Engineer: The target is a VOC domain-containing protein from Fundidesulfovibrio: MSAVSLTPNLMVENVHRAAAFWCGLLGFTFRMGVDSARGFHQALDPGADLVYAQFVSGSCEVMVQRRDSLGGELPLLAGRPTGGAFTLYLQVDDLEALHARLKDAVTTVKGPETAFYGMREWYVTDPDGTVVCLAQPAGA

The starting binder is a nanobody: DVQLQASGGGSVQAGGSLRLSCVASQNLDDFLSEGWYRQVPGSQRERVALIYGDNIEYAGSVEGRFTISRDNAKNSIYLQMNNLKPEDSAVYYCRAIYVDSYWGQGTQVTVSS

Structure prediction before any mutation:
Amino acid sequence: MSAVSLTPNLMVENVHRAAAFWCGLLGFTFRMGVDSARGFHQALDPGADLVYAQFVSGSCEVMVQRRDSLGGELPLLAGRPTGGAFTLYLQVDDLEALHARLKDAVTTVKGPETAFYGMREWYVTDPDGTVVCLAQPAGA
Amino acid sequence: DVQLQASGGGSVQAGGSLRLSCVASQNLDDFLSEGWYRQVPGSQRERVALIYGDNIEYAGSVEGRFTISRDNAKNSIYLQMNNLKPEDSAVYYCRAIYVDSYWGQGTQVTVSS
């Protein structure tokens, strides 16, 4: 058996706030969401009590799930802090344009800077503490 | 459509205090960030204070004197401004970021020496 795809499912405190980061700032598209009454949403409805959502950009996909929903399904996760001990490495097509647009709207952890292996890298957090590295080959 | 209604500006002598308020038309917890910005005519708008997740940031020129806070029950964002100086005189704008960026209409603060 070979892997077909890999999609992170991030525990979040608020799905709308996560959508503001992934869709509003990073330009992902809201593909669908599920509300607390198991209703399906094909558009981001500000009035919906969303517990889950899918965000897509090209072949990239991120899922988010609210603590009460994810913790209800997987009690092991219910008490863990959001954000985790990992980073998401997201290669983008124009890091400098993205940085210019977003630098005063997000929390920077590190950079932008050029790593010794030739990648221009900017580390930010989402509002739940997930660390995202926005990256591009240097000189691209 | 997020609506932001700013208020609380006015005239005060140096050393005085003012509290700015900004009422949002939706739940504050849905916003990515909230902040206060100020602008003097002929200058660019500068960020004064920002709430982003659990993080709060202040401009160096106001740190220790200004405090940003939220009251979710009232959908309100506040800026408490203490020990005001003439250089704090500006139009103050609240901002909230959801999918788009939304701005209040501005409220004038004038600090006389």
């Amino acid at each position: 058996m070979s892997a077909v795809s890999l999609t992170p499912n991030l525990m979040v405190e608020n799905v709308h706030r996560a959508a503001a980061f992934w869709c509003g700032l990073l330009g992902f598209t809201f593909r669908m969401g599920v509300d607390s009454a198991r209703g399906f949403h094909q558009a981001l409805d500000p009035g919906a009590d969303l517990v889950y959502a899918q965000f897509v950009s090209g072949s990239c996909e991120v899922m988010v799930q609210r603590r009460d929903s994810l913790g209800g399904e997987l009690p092991l996760l219910a008490g863990r802090p959001t954000g985790g001990a990992f980073t998401l490495y997201l290669q983008v097509d124009d890091l400098e344009a993205l940085h210019a647009r977003l630098k005063d709207a997000v929390t920077t952890v590190k950079g932008p800077e050029t790593a010794f292996y030739g990648m221009r890298e900017w580390y930010v957090t989402d509002p739940d503490g997930t660390v995202v590295c926005l990256a591009q080959p240097a000189g691209a | 459509d997020v609506q932001l209604q700013a208020s609380g500006g006015g005239s005060v002598q140096a050393g005085g205090s003012l509290r700015l308020s900004c009422v949002a038309s939706q739940n504050l917890d849905d916003f990515l960030s909230e902040g206060w910005y100020r602008q003097v005519p002929g200058s660019q708008r500068e960020r004064v204070a920002l709430i982003y997740g659990d993080n709060i940031e202040y401009a160096g020129s106001v740190e220790g004197r200004f405090t940003i806070s939220r009251d979710n029950a009232k959908n309100s964002i506040y800026l408490q401004m203490n020990n005001l100086k003439p250089e704090d005189s500006a139009v103050y704008y609240c901002r909230a970021i959801y999918v788009d960026s939304y701005w209040g209409q501005g409220t004038q603060v004038t600090v006389s020496s």

How does it sit?

Analyst: All structures and outcomes here are computed estimates that would need experimental confirmation. Numbering is sequential along each chain, with no antibody scheme.

In the binder's CDR1, Leu32 rests on a hydrophobic patch formed by the target's helical Ala20, Phe21 and Leu25 and loop residue Pro127. Binder Asp29 and Asp30 hydrogen-bond to target Asn14. In CDR2, Tyr52 lies across target Val106, Thr107, Thr125 and Asp126. CDR3 puts Ile97 against target Ala105 and Tyr98 against target His16 and Pro46, while framework Arg47 bonds to the backbone of target Asp104.

Engineer: The first round is N55R, in CDR2. Binder Asn55 only grazes target Thr107. What happens?

Analyst: Predicted binding is about the same, so the starting design remains the incumbent, the best so far. Arginine reaches target Thr125 as well as Thr107, but meets both only lightly.

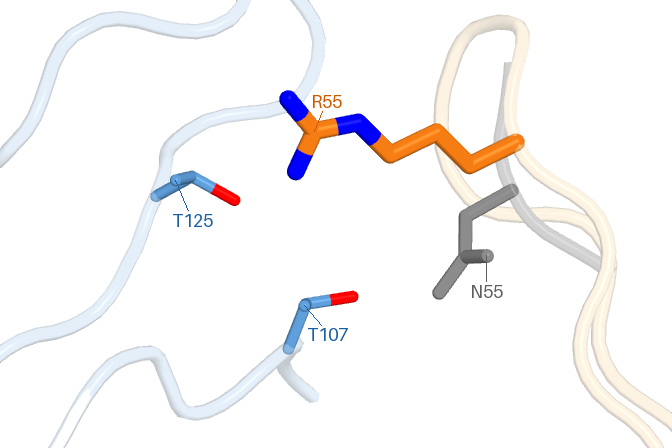
N55R near target Thr107 and Thr125, with the old side chain gray, the new one orange and target residues blue. Each close-up shows one of several predicted models, with close polar atoms joined by dashes; a bond that most other predictions lack is treated as absent in the text.

Engineer: What about D29N? Binder Asp29 hydrogen-bonds to target Asn14 through its own backbone.

Analyst: The modelled interaction hardly changes, and Asp29 stays. Asparagine keeps the same backbone bond, which probably explains why removing the charge matters so little.

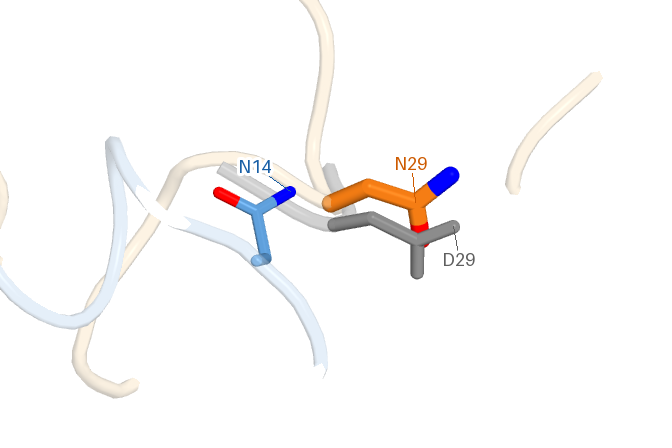
D29N beside target Asn14.

Engineer: In CDR3, Val99 brushes target Ala20, Gly24 and Leu44. How does V99L fare?

Analyst: It is predicted to bind better and becomes the incumbent. Leucine packs against target Leu44, suggesting that its extra length closes a gap to this hydrophobic loop residue.

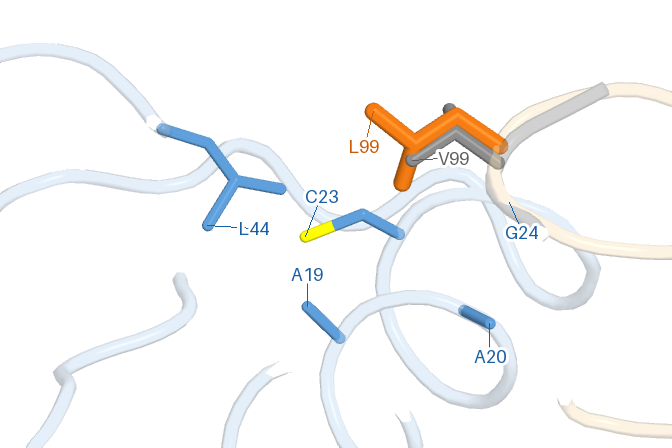
V99L among target Ala20, Gly24 and Leu44.

Engineer: With binder Leu99 now against target Leu44, what does L99Q do?

Analyst: The modelled interaction gets much weaker. Glutamine still lies against target Leu44, but binder Tyr98 loses its packing with target His16. Reach alone seems insufficient, since a polar amide is a poor partner for a hydrocarbon side chain.

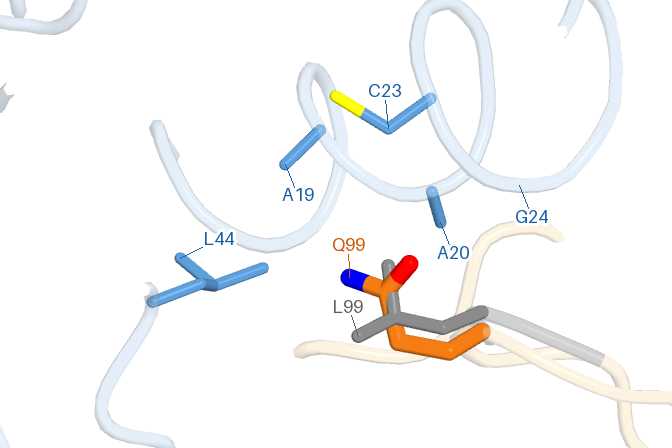
L99Q with target Ala20, Gly24 and Leu44.

Engineer: Next is L32E+Y52K+G53E+Y98I. Binder Leu32 covers the hydrophobic patch, and Tyr52 the surface around target Thr125. Binder Gly53 skims target Arg17 and Pro127, and binder Tyr98 bonds to target His16.

Analyst: This variant is predicted to bind far worse. It has no reliable placement on the target. Putting charges at two packing sites is a plausible cause, though the four mutations cannot be separated.

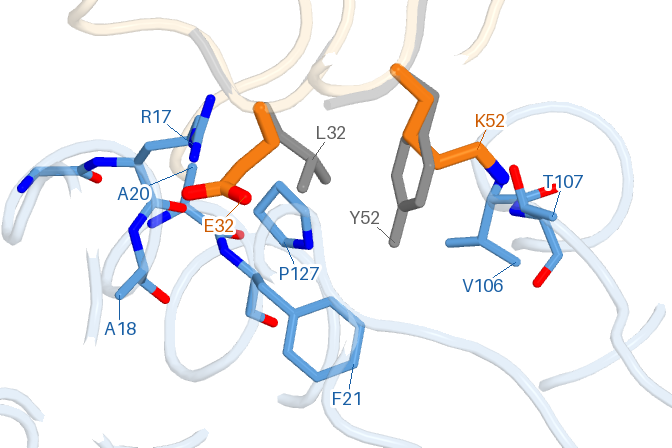
Y52K and L32E laid onto the earlier design's pose, near target Phe21, Val106 and Pro127.

Engineer: And L32D alone, where leucine contacts target Ala20, Phe21, Leu25 and Pro127?

Analyst: Predicted binding is far worse, and the pose becomes uncertain. One mutation is enough here. Aspartate would have to shed water to occupy this nonpolar patch, probably with little in return.

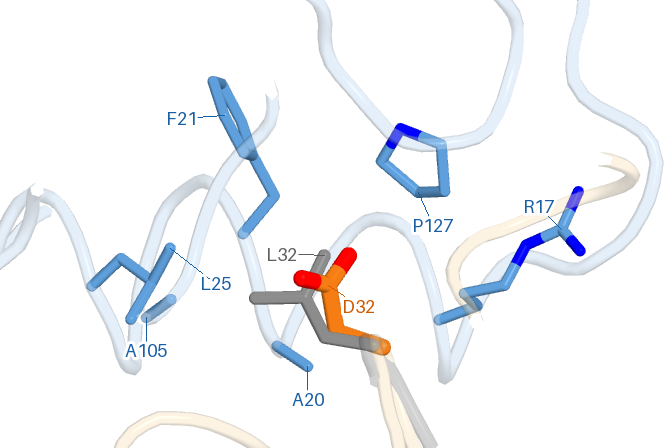
L32D laid onto the earlier design's pose, with target Ala20, Phe21, Leu25 and Pro127.

Engineer: N55R comes up again, now on the design carrying Leu99. Binder Asn55 still only grazes target Thr107.

Analyst: This time the modelled interaction gets much stronger, giving a new incumbent with V99L+N55R. Arg55 hydrogen-bonds to Thr125 on the target's strand. Binder Arg47 gains a bond to the backbone of target Val106, and binder Glu57 and Tyr98 pack against target Thr107 and Ala20, respectively. Binder Asp29 loses its bond to target Asn14.

These scattered changes suggest that the nanobody settles a little differently. Only Leu99 distinguishes this from the first round, so the benefit appears to depend on it, though the contacts do not show how.

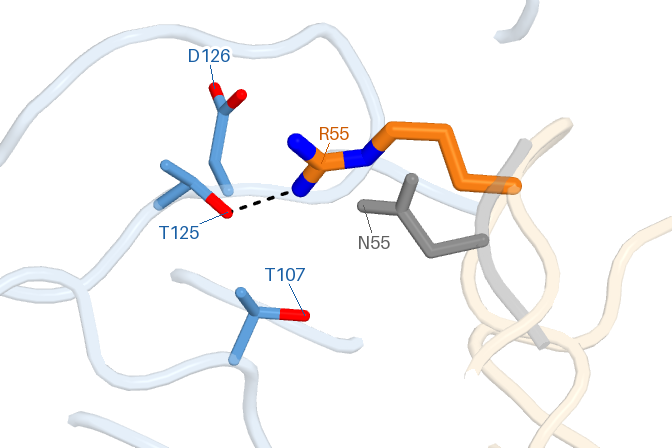
N55R with target Thr107, Thr125 and Asp126.

Engineer: What of L32N+L50M+R55P+L99A? Binder Leu32 sits on the patch and Leu50 just reaches target Ala105. Binder Arg55 and Leu99 engage target Thr125 and Leu44, respectively.

Analyst: It is predicted to bind much worse, with no dependable pose. Asparagine makes position 32 polar, proline cannot supply arginine's hydrogen bond, and alanine lacks leucine's reach. Any of these could contribute.

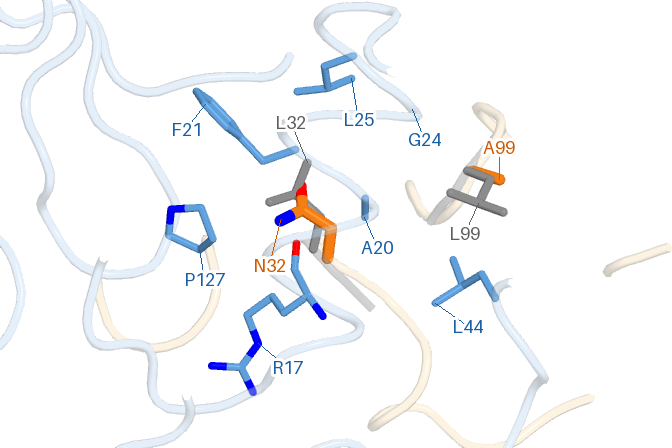
L32N and L99A laid onto the earlier design's pose, near target Phe21, Leu25 and Leu44.

Engineer: In CDR2, Glu57 both packs against and hydrogen-bonds to target Thr107. Does E57D matter?

Analyst: Predicted binding stays about level, and the incumbent keeps Glu57. The shorter aspartate retains the hydrogen bond without the packing, so that packing seems to add little.

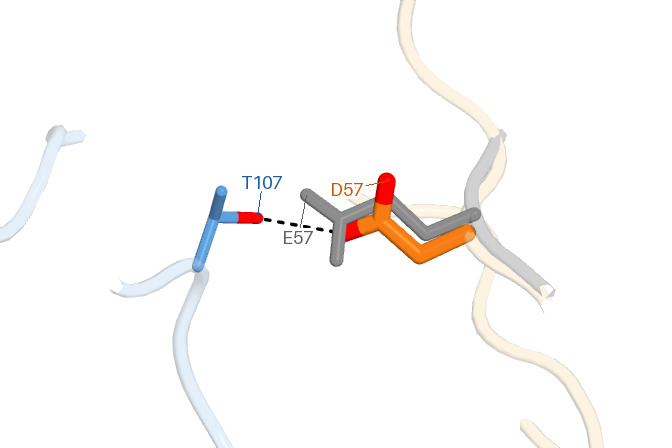
E57D beside target Thr107.

Engineer: Then comes F31L+Y52F+R55K+Y98D. Binder Phe31 bonds through its backbone to target Arg17, binder Tyr52 and Arg55 both bond to target Thr125, and binder Tyr98 contacts target His16 and Ala20.

Analyst: The modelled interaction gets weaker. All four positions lose their hydrogen bonds. Phe52 still packs, shifting toward target Phe21 and Ala105, but Lys55 finds no lasting partner, and Leu31 and Asp98 make only glancing contact. The lost bonds probably matter, though no single mutation can be blamed.

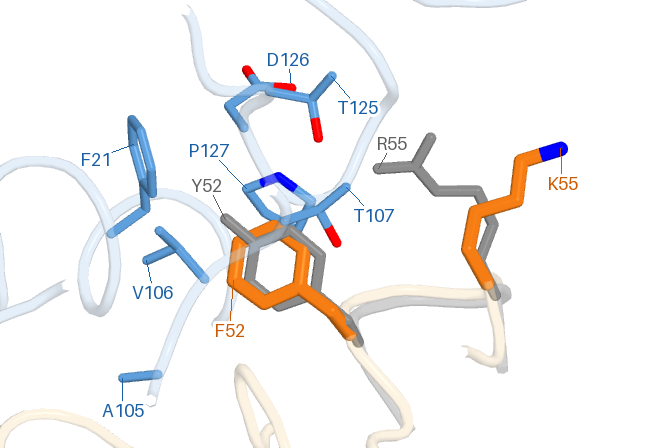
Y52F and R55K with target Phe21, Val106, Thr125 and Pro127.

Engineer: How about L32W, replacing the leucine on the patch around target Phe21 with a larger hydrophobe?

Analyst: The prediction is for far worse binding. No trustworthy pose emerges. Being hydrophobic is apparently not enough, and the rigid indole may be too bulky for the space between the target's helix and Pro127.

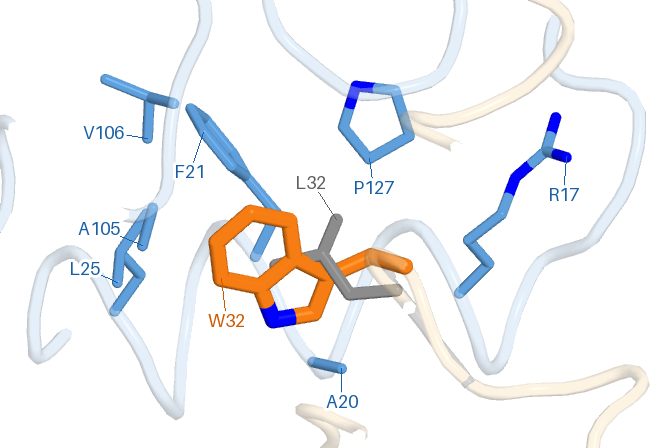
L32W among target Ala20, Phe21, Leu25 and Pro127.

Engineer: Next is D29Y+F31L+Y52W+G53N. Binder Asp29 and Gly53 lightly touch target Arg17, to which the backbone of binder Phe31 bonds. Binder Tyr52 spans target Val106, Thr107 and Thr125 through Pro127.

Analyst: The modelled interaction becomes much weaker, and the binder's position is unresolved. Enlarging neighbors 52 and 53 together may crowd CDR2, but this round isolates neither.

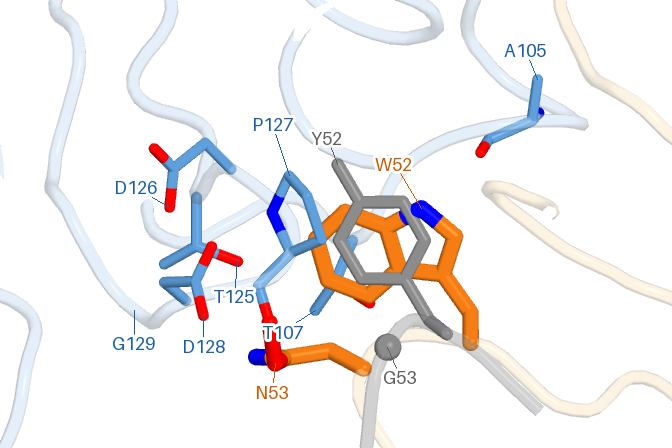
Y52W and G53N near target Thr107, Thr125, Asp126 and Pro127.

Engineer: And D30N+Y52F+I97V+S101D? Binder Asp30 contacts target Asn14 and His16, and binder Tyr52 bonds to the backbone of target Thr125. In CDR3, Ile97 meets target Ala105, while Ser101 has no steady partner.

Analyst: This combination is predicted to bind worse. Asn30 adds a bond to the backbone of target Pro46, but Phe52, lacking the hydroxyl, loses the bond to target Thr125. The shorter Val97 leaves target Ala105, and Asp101 stays unengaged. Both variants containing Y52F fall behind, which hints that the hydroxyl is useful without proving it.

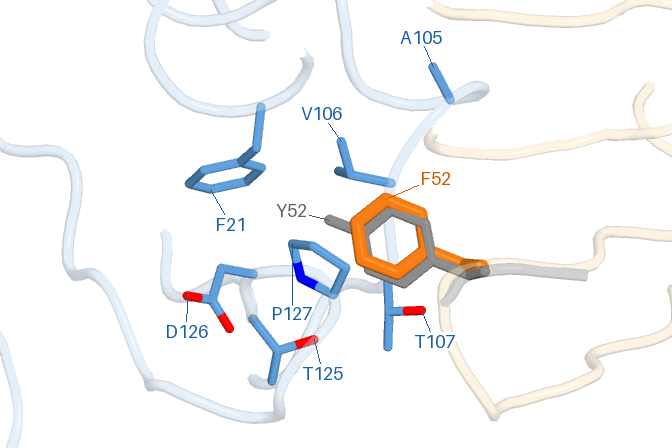
Y52F with target Phe21, Val106, Thr125 and Pro127.

Engineer: Binder Asp54, in CDR2, forms a salt bridge with target Arg17. What follows from D54R?

Analyst: A much weaker modelled interaction. The bridge disappears, and Arg54 only skims target Glu13 and Pro127. Binder Tyr37 and Arg47 lose bonds to the target backbone at Asp104 and Val106, and binder Leu32 loses its packing with target Ala20. Repulsion from target Arg17 may unsettle the wider interface.

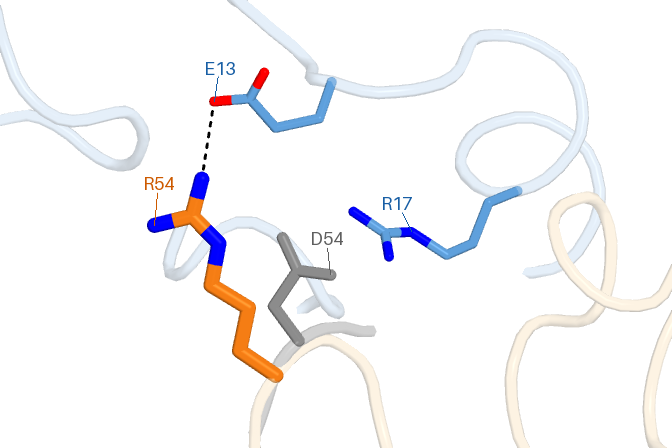
D54R near target Glu13 and Arg17.

Engineer: D100K reverses a charge in CDR3, where Asp100 has no consistent target contact. What is the result?

Analyst: It is predicted to bind worse. Lys100 has no steady partner either, although binder Leu32 stops packing against target Ala20. The effect may be indirect, and the contacts do not explain it.

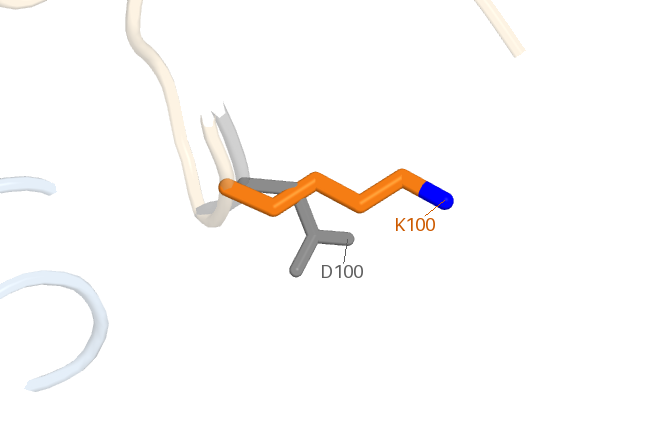
D100K, with no target residue close enough to draw.

Engineer: What about L32P+G53H+E57P+Y98H? Binder Leu32 occupies the patch, with Gly53 just touching target Arg17 and Pro127. Binder Glu57 and Tyr98 bond to target Thr107 and His16, respectively.

Analyst: Predicted binding gets far worse, with no convincing placement. Two prolines could distort the binder's backbone, and leucine's hydrophobic reach is gone, but the individual effects are unknown.

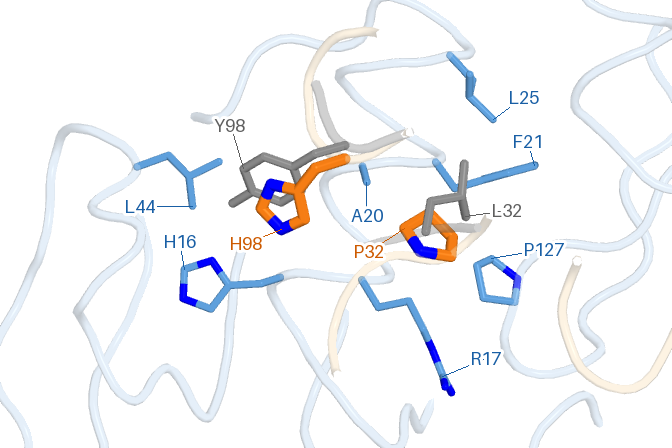
L32P and Y98H near target His16, Ala20, Phe21 and Leu25.

Engineer: Now D30N+L32M+I56P+E57D. Binder Asp30 contacts target Asn14 and His16, and binder Leu32 covers the patch. In CDR2, Ile56 has no stable contact and Glu57 holds target Thr107.

Analyst: The modelled interaction gets stronger, and all four mutations enter the incumbent. Asn30 keeps the old contacts and adds a bond to the backbone of target Pro46. Met32 covers the same patch and also reaches target Arg17. Pro56 stays unengaged, and Asp57 keeps the bond to target Thr107.

Elsewhere, binder Asp29 regains its bond to target Asn14, and binder Tyr98 trades target Ala20 for Pro46. Target Asp104 gains packing from binder Tyr37 but loses its bond with binder Arg47. Flexible, nonpolar methionine plausibly fits where tryptophan does not, but no mutation can take sole credit.

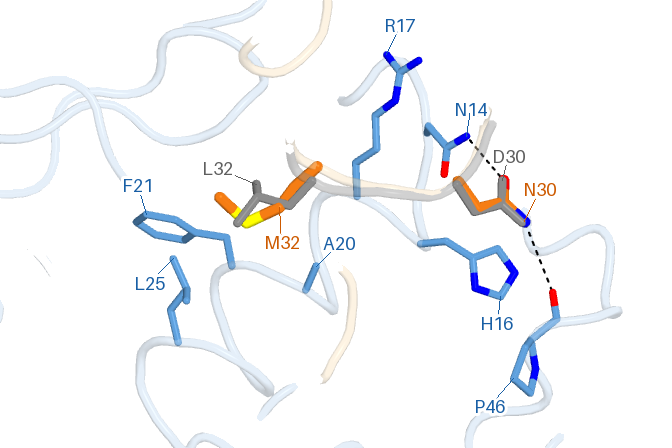
L32M and D30N with target Asn14, Arg17, Phe21 and Pro46.

Engineer: How does L99R fare, given that binder Leu99 rests against target Leu44?

Analyst: It is predicted to bind much worse, so Leu99 stays. Arginine only brushes target Cys23, Gly24 and Leu44, while binder Met32 and Tyr98 lose their packing with target Arg17 and Pro46, respectively. As with glutamine, a polar tip seems ill suited here.

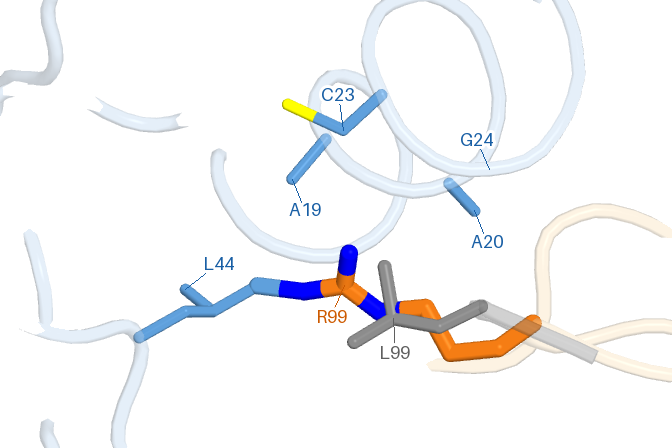
L99R near target Cys23, Gly24 and Leu44.

Engineer: Which design is best overall?

Analyst: The one carrying D30N+L32M+N55R+I56P+E57D+V99L, which has a confidently modelled interface and is predicted to bind far better than the start: DVQLQASGGGSVQAGGSLRLSCVASQNLDNFMSEGWYRQVPGSQRERVALIYGDRPDYAGSVEGRFTISRDNAKNSIYLQMNNLKPEDSAVYYCRAIYLDSYWGQGTQVTVSS

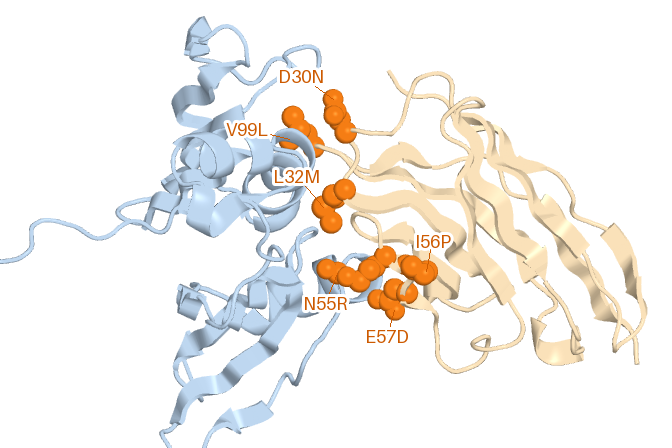
The whole final complex, with the target pale blue, the binder pale orange and side chains that differ from the start as orange spheres.

Engineer: So what does this target want from a binder?

Analyst: The predictions favor medium-sized hydrophobic side chains at two binder positions: leucine or methionine at 32, on the patch around target Phe21, and leucine at 99, against target Leu44. They also favor keeping binder Asp54 opposite target Arg17. Evidence from combined mutations supports binder Tyr52 by target Thr125, binder Ile97 on target Ala105 and binder Tyr98 on target His16.

Polar contacts complete the modelled interface. Binder Asn30 bonds to target Asn14 and Pro46, and either acidic residue at binder position 57 serves target Thr107. Binder Tyr37 and Arg47 hold the target backbone, and binder Arg95 forms a salt bridge with target Asp104. Binder Arg55 is favored once Leu99 is present, though it is not among the final model's main contacts.

On the binder, the predictions argue against an acid or a bulky ring at 32, polar or charged side chains at 99, and a positive charge at 54 or 100.